Interviewer: The target is a DUF3263 domain-containing protein from Cytophagales, possibly just one domain of it, with this sequence: MVVSKNIEQSLRERLAQTEGGIKAAAALGGISERAAQKIMRFENVTQPTYDAFINGLDRLELAELQRRQENERKAVSKSLVA

The starting nanobody, numbered sequentially along its chain, is: EVQLVESGGGLVQAGGSLRLSCVASGITVEDALLAWYRQPPGNERDWVATILDDLITYADSVKGRFTVSRDNAKNTLYLQMNSLEPEDTATYYCWDHWEDIWGQGTLVTVSS

Modelled complex:
């Protein structure tokens, strides 16, 4: 079964797109960065700790998307000034 | 230029309270992903609390004792620390995720 390898690769891909993402996701999820590093190495963590990290990562990705959309909106508004 | 400046540290007796401030410039505190960290003497920097929009999270060691808030008009992040213990002794830093900027820190010493 390669399910755990696919989960590991998915997390690495999500976090590679997010600068400082492990630290930020951990903080947003309410866990220590040490606990988040254990998750990234697939070491022993409790299910609530894993879920907290994933929730923090989801929230971080939403915040990054919202920030990107706001920046694009401001750039379009500025270019429409004639 | 983005800048974060902590203040409000000092010497306080165990069981006491203290409020730290982090005044920001070059960013808007309301829109920022901000956090408090602390570095005990001779130890690594540890996460304390985070705020983004309406989401506030705390380290287990400070839950129920510390409270994060913002004053958007003053562009300031606060950390209210109650029921302080000697183990809370550290230099406290604020951090802005988007710019990856740290303040210079403010020292809190809790005596028994």
């Amino acid at each position: 079964m390669v399910v755990s390898k696919n989960i590991e690769q998915s997390l690495r891909e999500r976090l590679a797109q997010t600068e400082g993402g492990i630290k930020a996701a951990a903080a947003l999820g309410g866990i220590s960065e040490r606990a988040a590093q254990k998750i990234m190495r697939f070491e022993n963590v409790t299910q609530p700790t894993y879920d907290a990290f994933i929730n923090g990562l989801d929230r971080l990705e939403l915040a990054e998307l919202q920030r990107r959309q706001e920046n694009e909106r401001k750039a379009v508004s500025k270019s429409l000034v004639a | 230029e983005v800048q974060l400046v902590e203040s409000g540290g000092g010497l306080v007796q165990a069981g006491g309270s203290l409020r730290l401030s982090c005044v920001a410039s070059g960013i808007t505190v309301e829109d920022a992903l901000l956090a408090w960290y602390r570095q005990p003497p001779g130890n690594e920097r540890d996460w304390v609390a985070t705020i983004l929009d309406d989401l506030i999270t705390y380290a287990d060691s400070v839950k129920g004792r510390f409270t994060v808030s913002r004053d958007n008009a003053k562009n300031t992040l606060y950390l209210q620390m109650n029921s302080l213990e000697p183990e809370d002794t550290a230099t406290y830093y604020c951090w802005d995720h988007w710019e990856d900027i740290w303040g210079q820190g403010t020292l809190v010493t809790v005596s028994s």

Designer: All structures and outcomes here come from computation, not from experimental measurement.

Interviewer: The first swap is Leu33→Phe in the binder's CDR1, where leucine rests against the target's Leu28. What happens?

Designer: Predicted binding is essentially unchanged. Phenylalanine keeps the Leu28 contact and reaches the target's Ala24, while the binder's His97 loses touch with that alanine. The gain and loss may cancel. The starting sequence remains the working design.

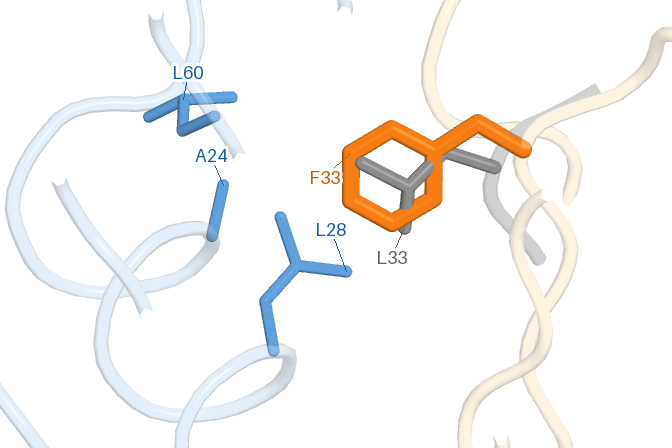
Leu33→Phe beside Ala24, Leu28 and Leu60, with the old side chain gray, the new one orange and target residues blue. Dashes in these pictures mark polar contacts in a single prediction; the discussion ignores those that don't recur across predictions.

Interviewer: In CDR3, His97 lies against the target's Gly20 and Ala24. What about His97→Ser?

Designer: That variant underperforms in silico, so histidine stays. Serine only grazes those residues, probably because it is too short to fill the space. A salt bridge appears between the binder's Asp100 and the target's Lys23, but the one between the binder's Asp53 and the target's Arg59 disappears.

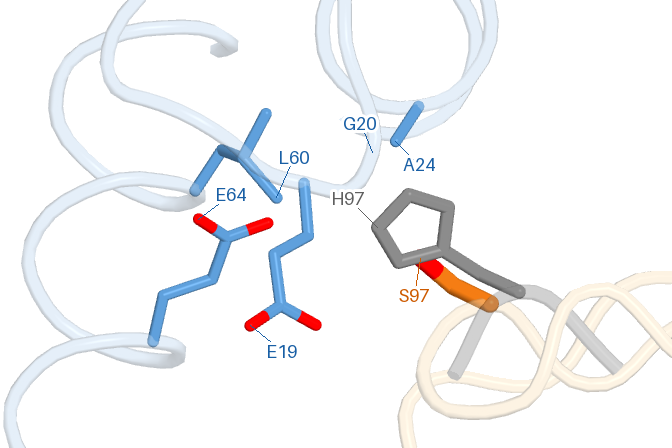
His97→Ser, with the target's Gly20, Ala24 and Glu64.

Interviewer: Leu55 in CDR2 leans on the target's Arg59. How does Leu55→Pro compare?

Designer: It comes out about level and is not adopted. Proline makes a backbone hydrogen bond to Arg59, and neighboring contacts shift. The leucine side chain seems dispensable here.

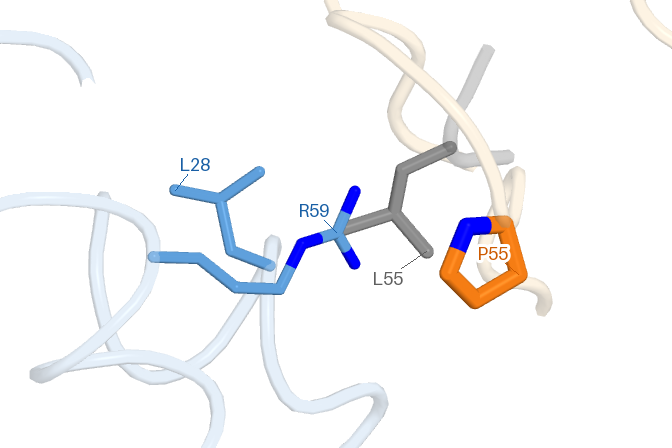
Leu55→Pro, with the target's Leu28 and Arg59.

Interviewer: Trp98 in CDR3 covers the target's Ala63, Glu64 and Arg67. What does Trp98→Arg do?

Designer: It is predicted to bind far more weakly, and we keep tryptophan. The variant has no reliable docked arrangement, so any explanation is tentative. A broad ring can lie across a helix surface, whereas arginine is narrow, flexible and potentially repelled by Arg67.

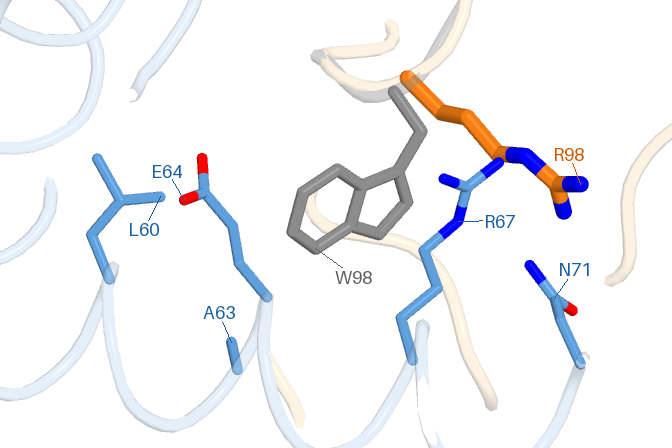
Trp98→Arg laid onto the earlier design's pose, near the target's Ala63, Glu64 and Arg67.

Interviewer: Back at the binder's Leu55, against the target's Arg59, what comes of Leu55→His?

Designer: This swap is expected to enhance affinity, and the variant becomes the working design. Histidine touches the target's Leu28 and Arg59 and hydrogen-bonds to the Leu28 backbone. A ring that offers both a flat surface and a polar nitrogen plausibly suits this spot, even though the binder's Leu52 and Asp53 lose their contacts with Arg59.

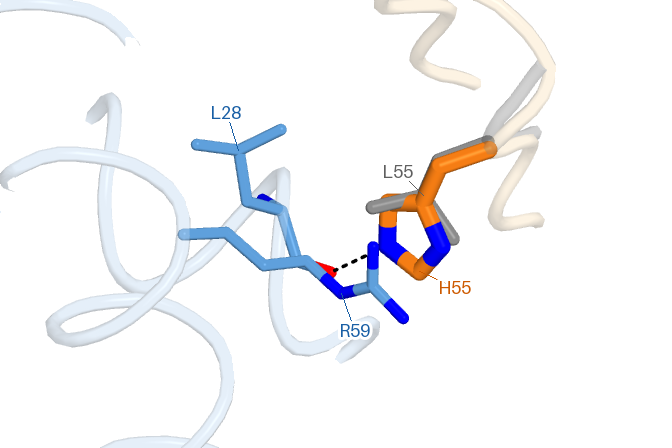
Leu55→His, with the target's Leu28 and Arg59.

Interviewer: With His55 in place, what about Leu33→Glu, at the CDR1 contact with the target's Leu28?

Designer: It is computed to be strongly unfavorable and is dropped. The complex cannot be placed with confidence. A likely problem is that glutamate would have to shed water to sit against a hydrophobic side chain that cannot compensate for its charge.

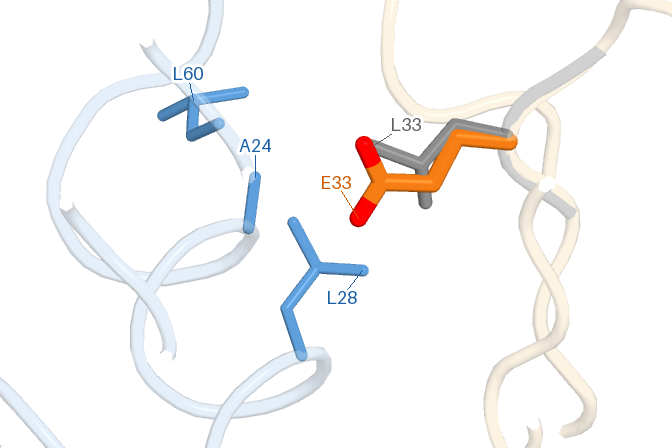
Leu33→Glu laid onto the earlier design's pose, near the target's Ala24, Leu28 and Leu60.

Interviewer: In the working design, Trp98 touches the target's Leu60 as well as Ala63, Glu64 and Arg67. How does Trp98→Gly fare?

Designer: Much weaker binding is predicted, so tryptophan remains. Glycine makes no lasting contact with the target. Removing the side chain presumably uncovers this stretch of helix and may also loosen CDR3.

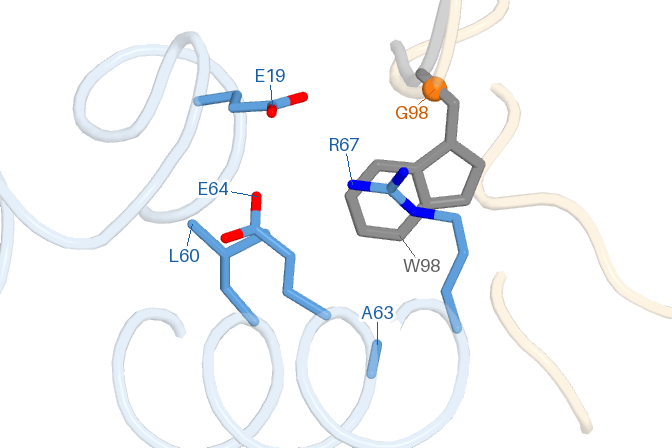
Trp98→Gly, with the target's Leu60, Ala63, Glu64 and Arg67.

Interviewer: Leu52 in CDR2 sits against the target's Leu28 and Ala63. What is the result of Leu52→Phe?

Designer: There is no appreciable change in silico, and leucine stays. Phenylalanine retains Ala63 but gives up Leu28, while the binder's Thr50 gains a hydrogen bond to the backbone of the target's Ala27. The larger ring appears to be accommodated without a net benefit.

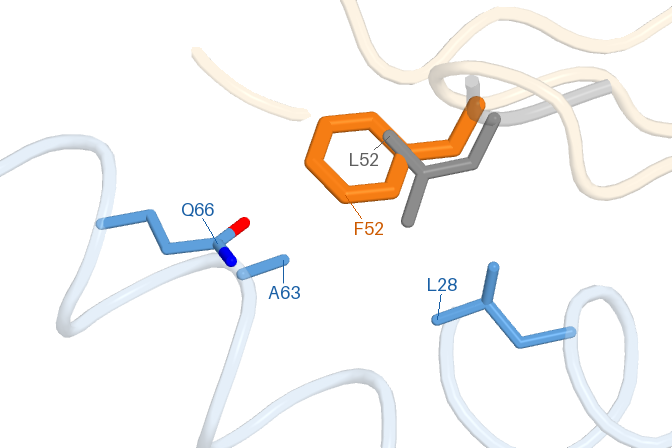
Leu52→Phe, with the target's Leu28, Ala63 and Gln66.

Interviewer: And Leu33→Pro, replacing the binder leucine that meets the target's Leu28?

Designer: That is expected to reduce affinity sharply, so it is set aside. Proline has no persistent contact with the target. Although nonpolar, it has little reach, and its ring restricts the backbone, which could distort CDR1.

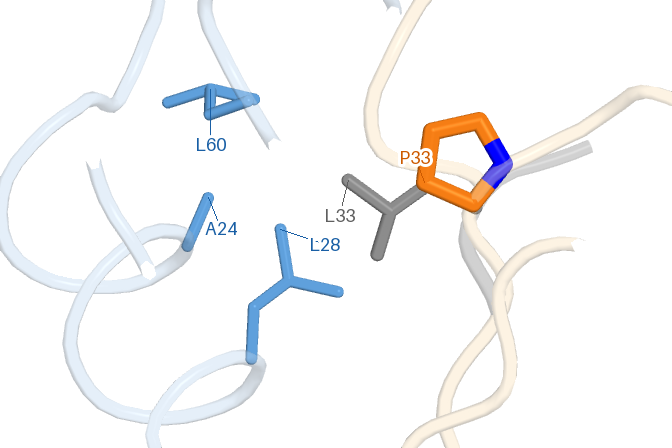
Leu33→Pro, with the target's Ala24, Leu28 and Leu60.

Interviewer: Tyr58 in CDR2 just brushes the target's Gly30. What does Tyr58→Met change?

Designer: The computed outcome is neutral, and the working design stands. Methionine does not stay in contact with the target. Nearby, the binder's Thr50 gains a hydrogen bond and His55 loses some packing. Position 58 seems peripheral to the interface.

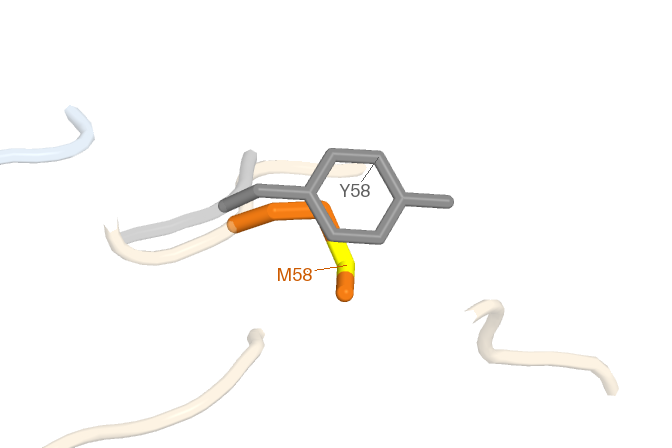
Tyr58→Met, with no target residue close enough to be drawn.

Interviewer: Its neighbor Thr57 hydrogen-bonds to the backbone of the target's Ala27 and presses against Gly30. What about Thr57→Ser?

Designer: Serine is predicted to bind more weakly and is not kept. The hydrogen bond survives, but the packing against Gly30 does not. This suggests that threonine's methyl group matters, since a target glycine leaves room for a close approach to the backbone.

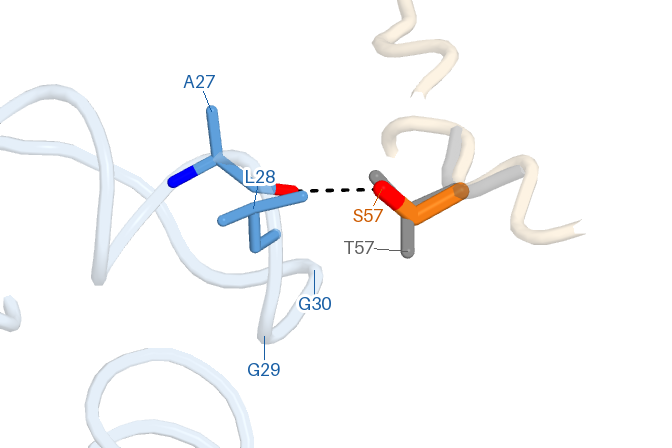
Thr57→Ser, with the target's Ala27, Leu28, Gly29 and Gly30.

Interviewer: Next is Leu33→Tyr, again where the binder touches the target's Leu28. How does it do?

Designer: It underperforms in silico, and leucine remains. Tyrosine contacts Ala24 and Leu28 and hydrogen-bonds to the Ala24 backbone. However, the binder's Trp95 loses the target's Lys23, and His97 trades the target's Ala24 for Glu19. Since phenylalanine was tolerated in the starting design, the added hydroxyl may be crowding CDR3 or costing more to bury than its bond repays.

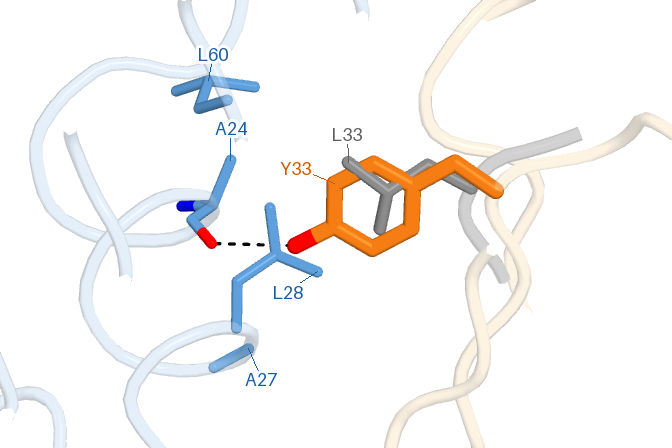
Leu33→Tyr, with the target's Ala24, Ala27, Leu28 and Leu60.

Interviewer: What happens with Leu52→Ile, at the CDR2 contact with the target's Leu28 and Ala63?

Designer: A large drop in affinity is predicted, so we keep leucine. Isoleucine only skims the target's Leu28, Arg59 and Ala63. It branches right beside the backbone, unlike leucine and phenylalanine, so shape probably matters here as well as hydrophobicity.

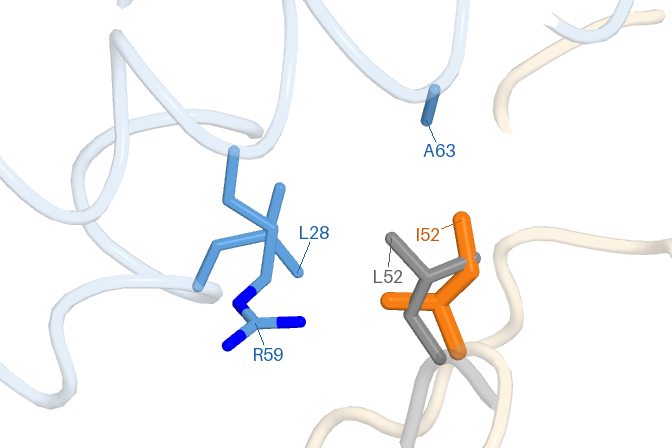
Leu52→Ile, with the target's Leu28, Arg59 and Ala63.

Interviewer: Thr57→Ala changes the binder residue that bonds to the target's Ala27 backbone and touches Gly30. What is the outcome?

Designer: It is computed to be unfavorable, and threonine stays. Alanine cannot make the side-chain hydrogen bond and has only faint contact with the target's Ala27, Leu28 and Gly30. Together with the serine variant, this suggests the site prefers threonine's combination of hydroxyl and methyl.

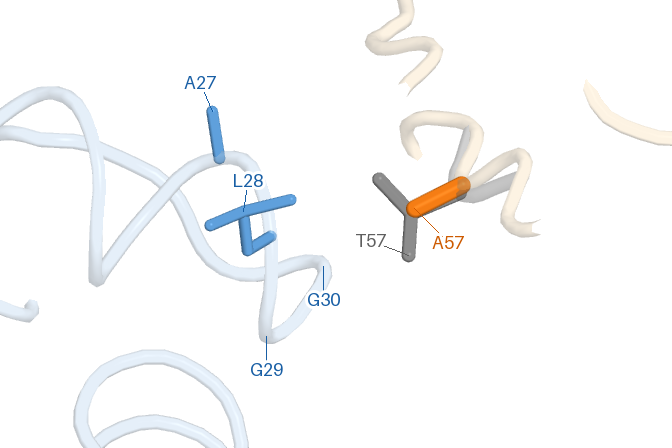
Thr57→Ala, with the target's Ala27, Leu28, Gly29 and Gly30.

Interviewer: What about Trp98→Asn, where the binder's ring spans the target's Leu60, Ala63, Glu64 and Arg67?

Designer: Affinity is expected to fall, though less steeply than with arginine or glycine, and the swap is dropped. Asparagine holds on to Arg67 alone, while the binder's His97 gains a hydrogen bond to Glu64. That may soften the loss, but none of these replacements appears to match tryptophan's coverage.

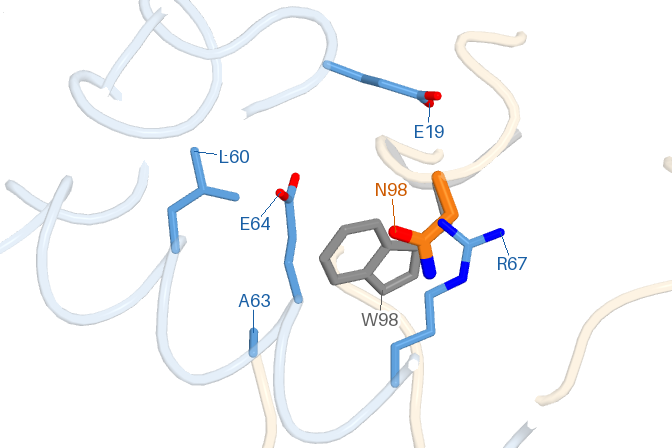
Trp98→Asn, with the target's Leu60, Ala63, Glu64 and Arg67.

Interviewer: Thr50 in CDR2 rests on the target's Ala27. How does Thr50→Ala compare?

Designer: The two are about even in silico, so threonine stays. Alanine keeps the Ala27 contact. A small nonpolar surface seems sufficient here, in contrast to position 57.

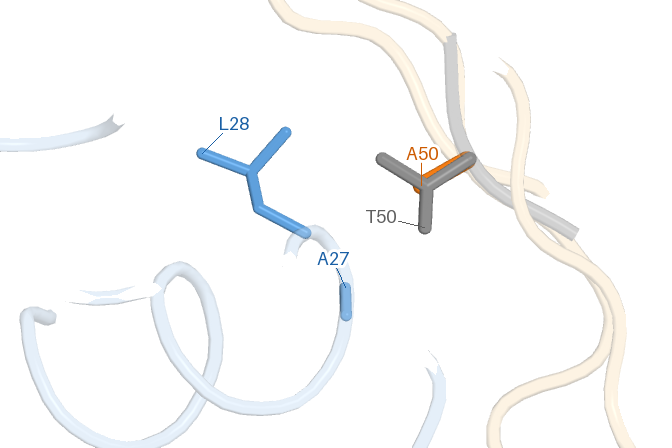
Thr50→Ala, with the target's Ala27 and Leu28.

Interviewer: Trp95 in CDR3 lies against the target's Lys23 and Ala24. What does Trp95→Tyr do?

Designer: It is predicted to bind much more tightly, and this variant becomes the working design. Tyrosine keeps Lys23 and lets go of Ala24. Meanwhile the binder's His97 gains contact with Lys23, and Trp98 forms a hydrogen bond to the target's Glu64. The smaller ring may let the rest of CDR3 settle more snugly, since tyrosine's own contacts do not explain the gain.

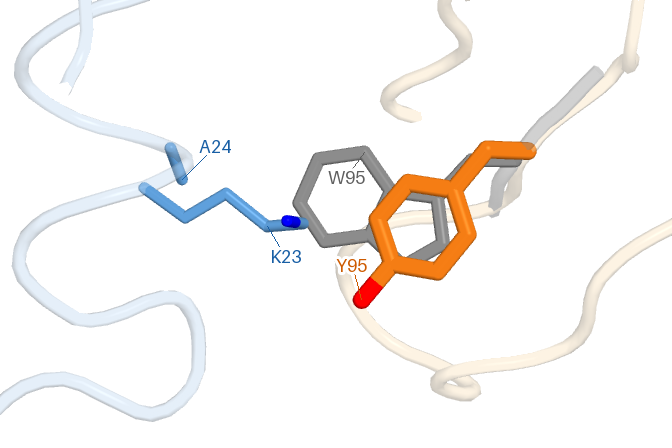
Trp95→Tyr, with the target's Lys23 and Ala24.

Interviewer: With Tyr95 carried forward, His55 still bonds to the target's Leu28 backbone and leans on Arg59. What about His55→Glu?

Designer: That variant underperforms by a wide margin in silico, so histidine stays. Glutamate forms a salt bridge with Arg59, but it cannot donate the hydrogen bond to Leu28. The binder's Thr57 also loses its hold on the target's Ala27 and Leu28, and the framework's Trp47 loses the target's Ile31. Leucine and proline lacked that Leu28 bond too, so the charge may be doing additional harm by pulling CDR2 out of position.

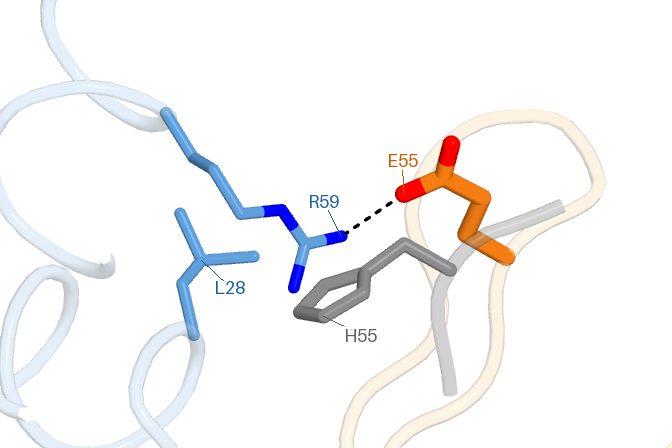
His55→Glu, with the target's Leu28 and Arg59.

Interviewer: Which design comes out best overall?

Designer: The one carrying Leu55→His + Trp95→Tyr. It is predicted to bind far more tightly than the starting nanobody, and its interface is modelled with confidence. Its sequence is: EVQLVESGGGLVQAGGSLRLSCVASGITVEDALLAWYRQPPGNERDWVATILDDHITYADSVKGRFTVSRDNAKNTLYLQMNSLEPEDTATYYCYDHWEDIWGQGTLVTVSS

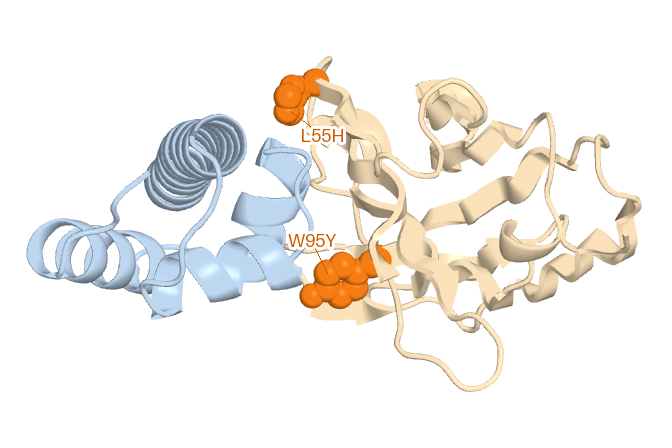
The whole final complex, with the target pale blue, the binder pale orange and the side chains changed by Leu55→His + Trp95→Tyr as orange spheres.

Interviewer: What does this target want from a binder?

Designer: The predictions favor close packing over two helical stretches of the target, Lys23 to Leu28 and Arg59 to Arg67, secured by hydrogen bonds to the backbone of Ala27 and Leu28.

In the binder's CDR2, they favor His55 and Thr57, each of which combines packing with one of those bonds. Around the target's Leu28, they favor leucine at binder positions 33 and 52, with phenylalanine tolerated at either. Positions 50 and 58 look more forgiving, though each has seen only one swap.

In CDR3, they favor tyrosine over tryptophan at 95 against the target's Lys23, histidine at 97 against Lys23 and Ala24, and tryptophan at 98 across Ala63, Glu64 and Arg67. The final model also has the binder's Glu99 in a salt bridge with Arg67, and framework residues Tyr37 on Lys23 and Trp47 on Ala27, Gly30 and Ile31, although no variant tests them.

The predictions argue against glutamate, proline or tyrosine at binder position 33, isoleucine at 52, glutamate at 55, arginine at 98, and trimming the side chains at 57, 97 or 98. They favor a new hydrogen bond or salt bridge only when the surrounding fit is largely preserved.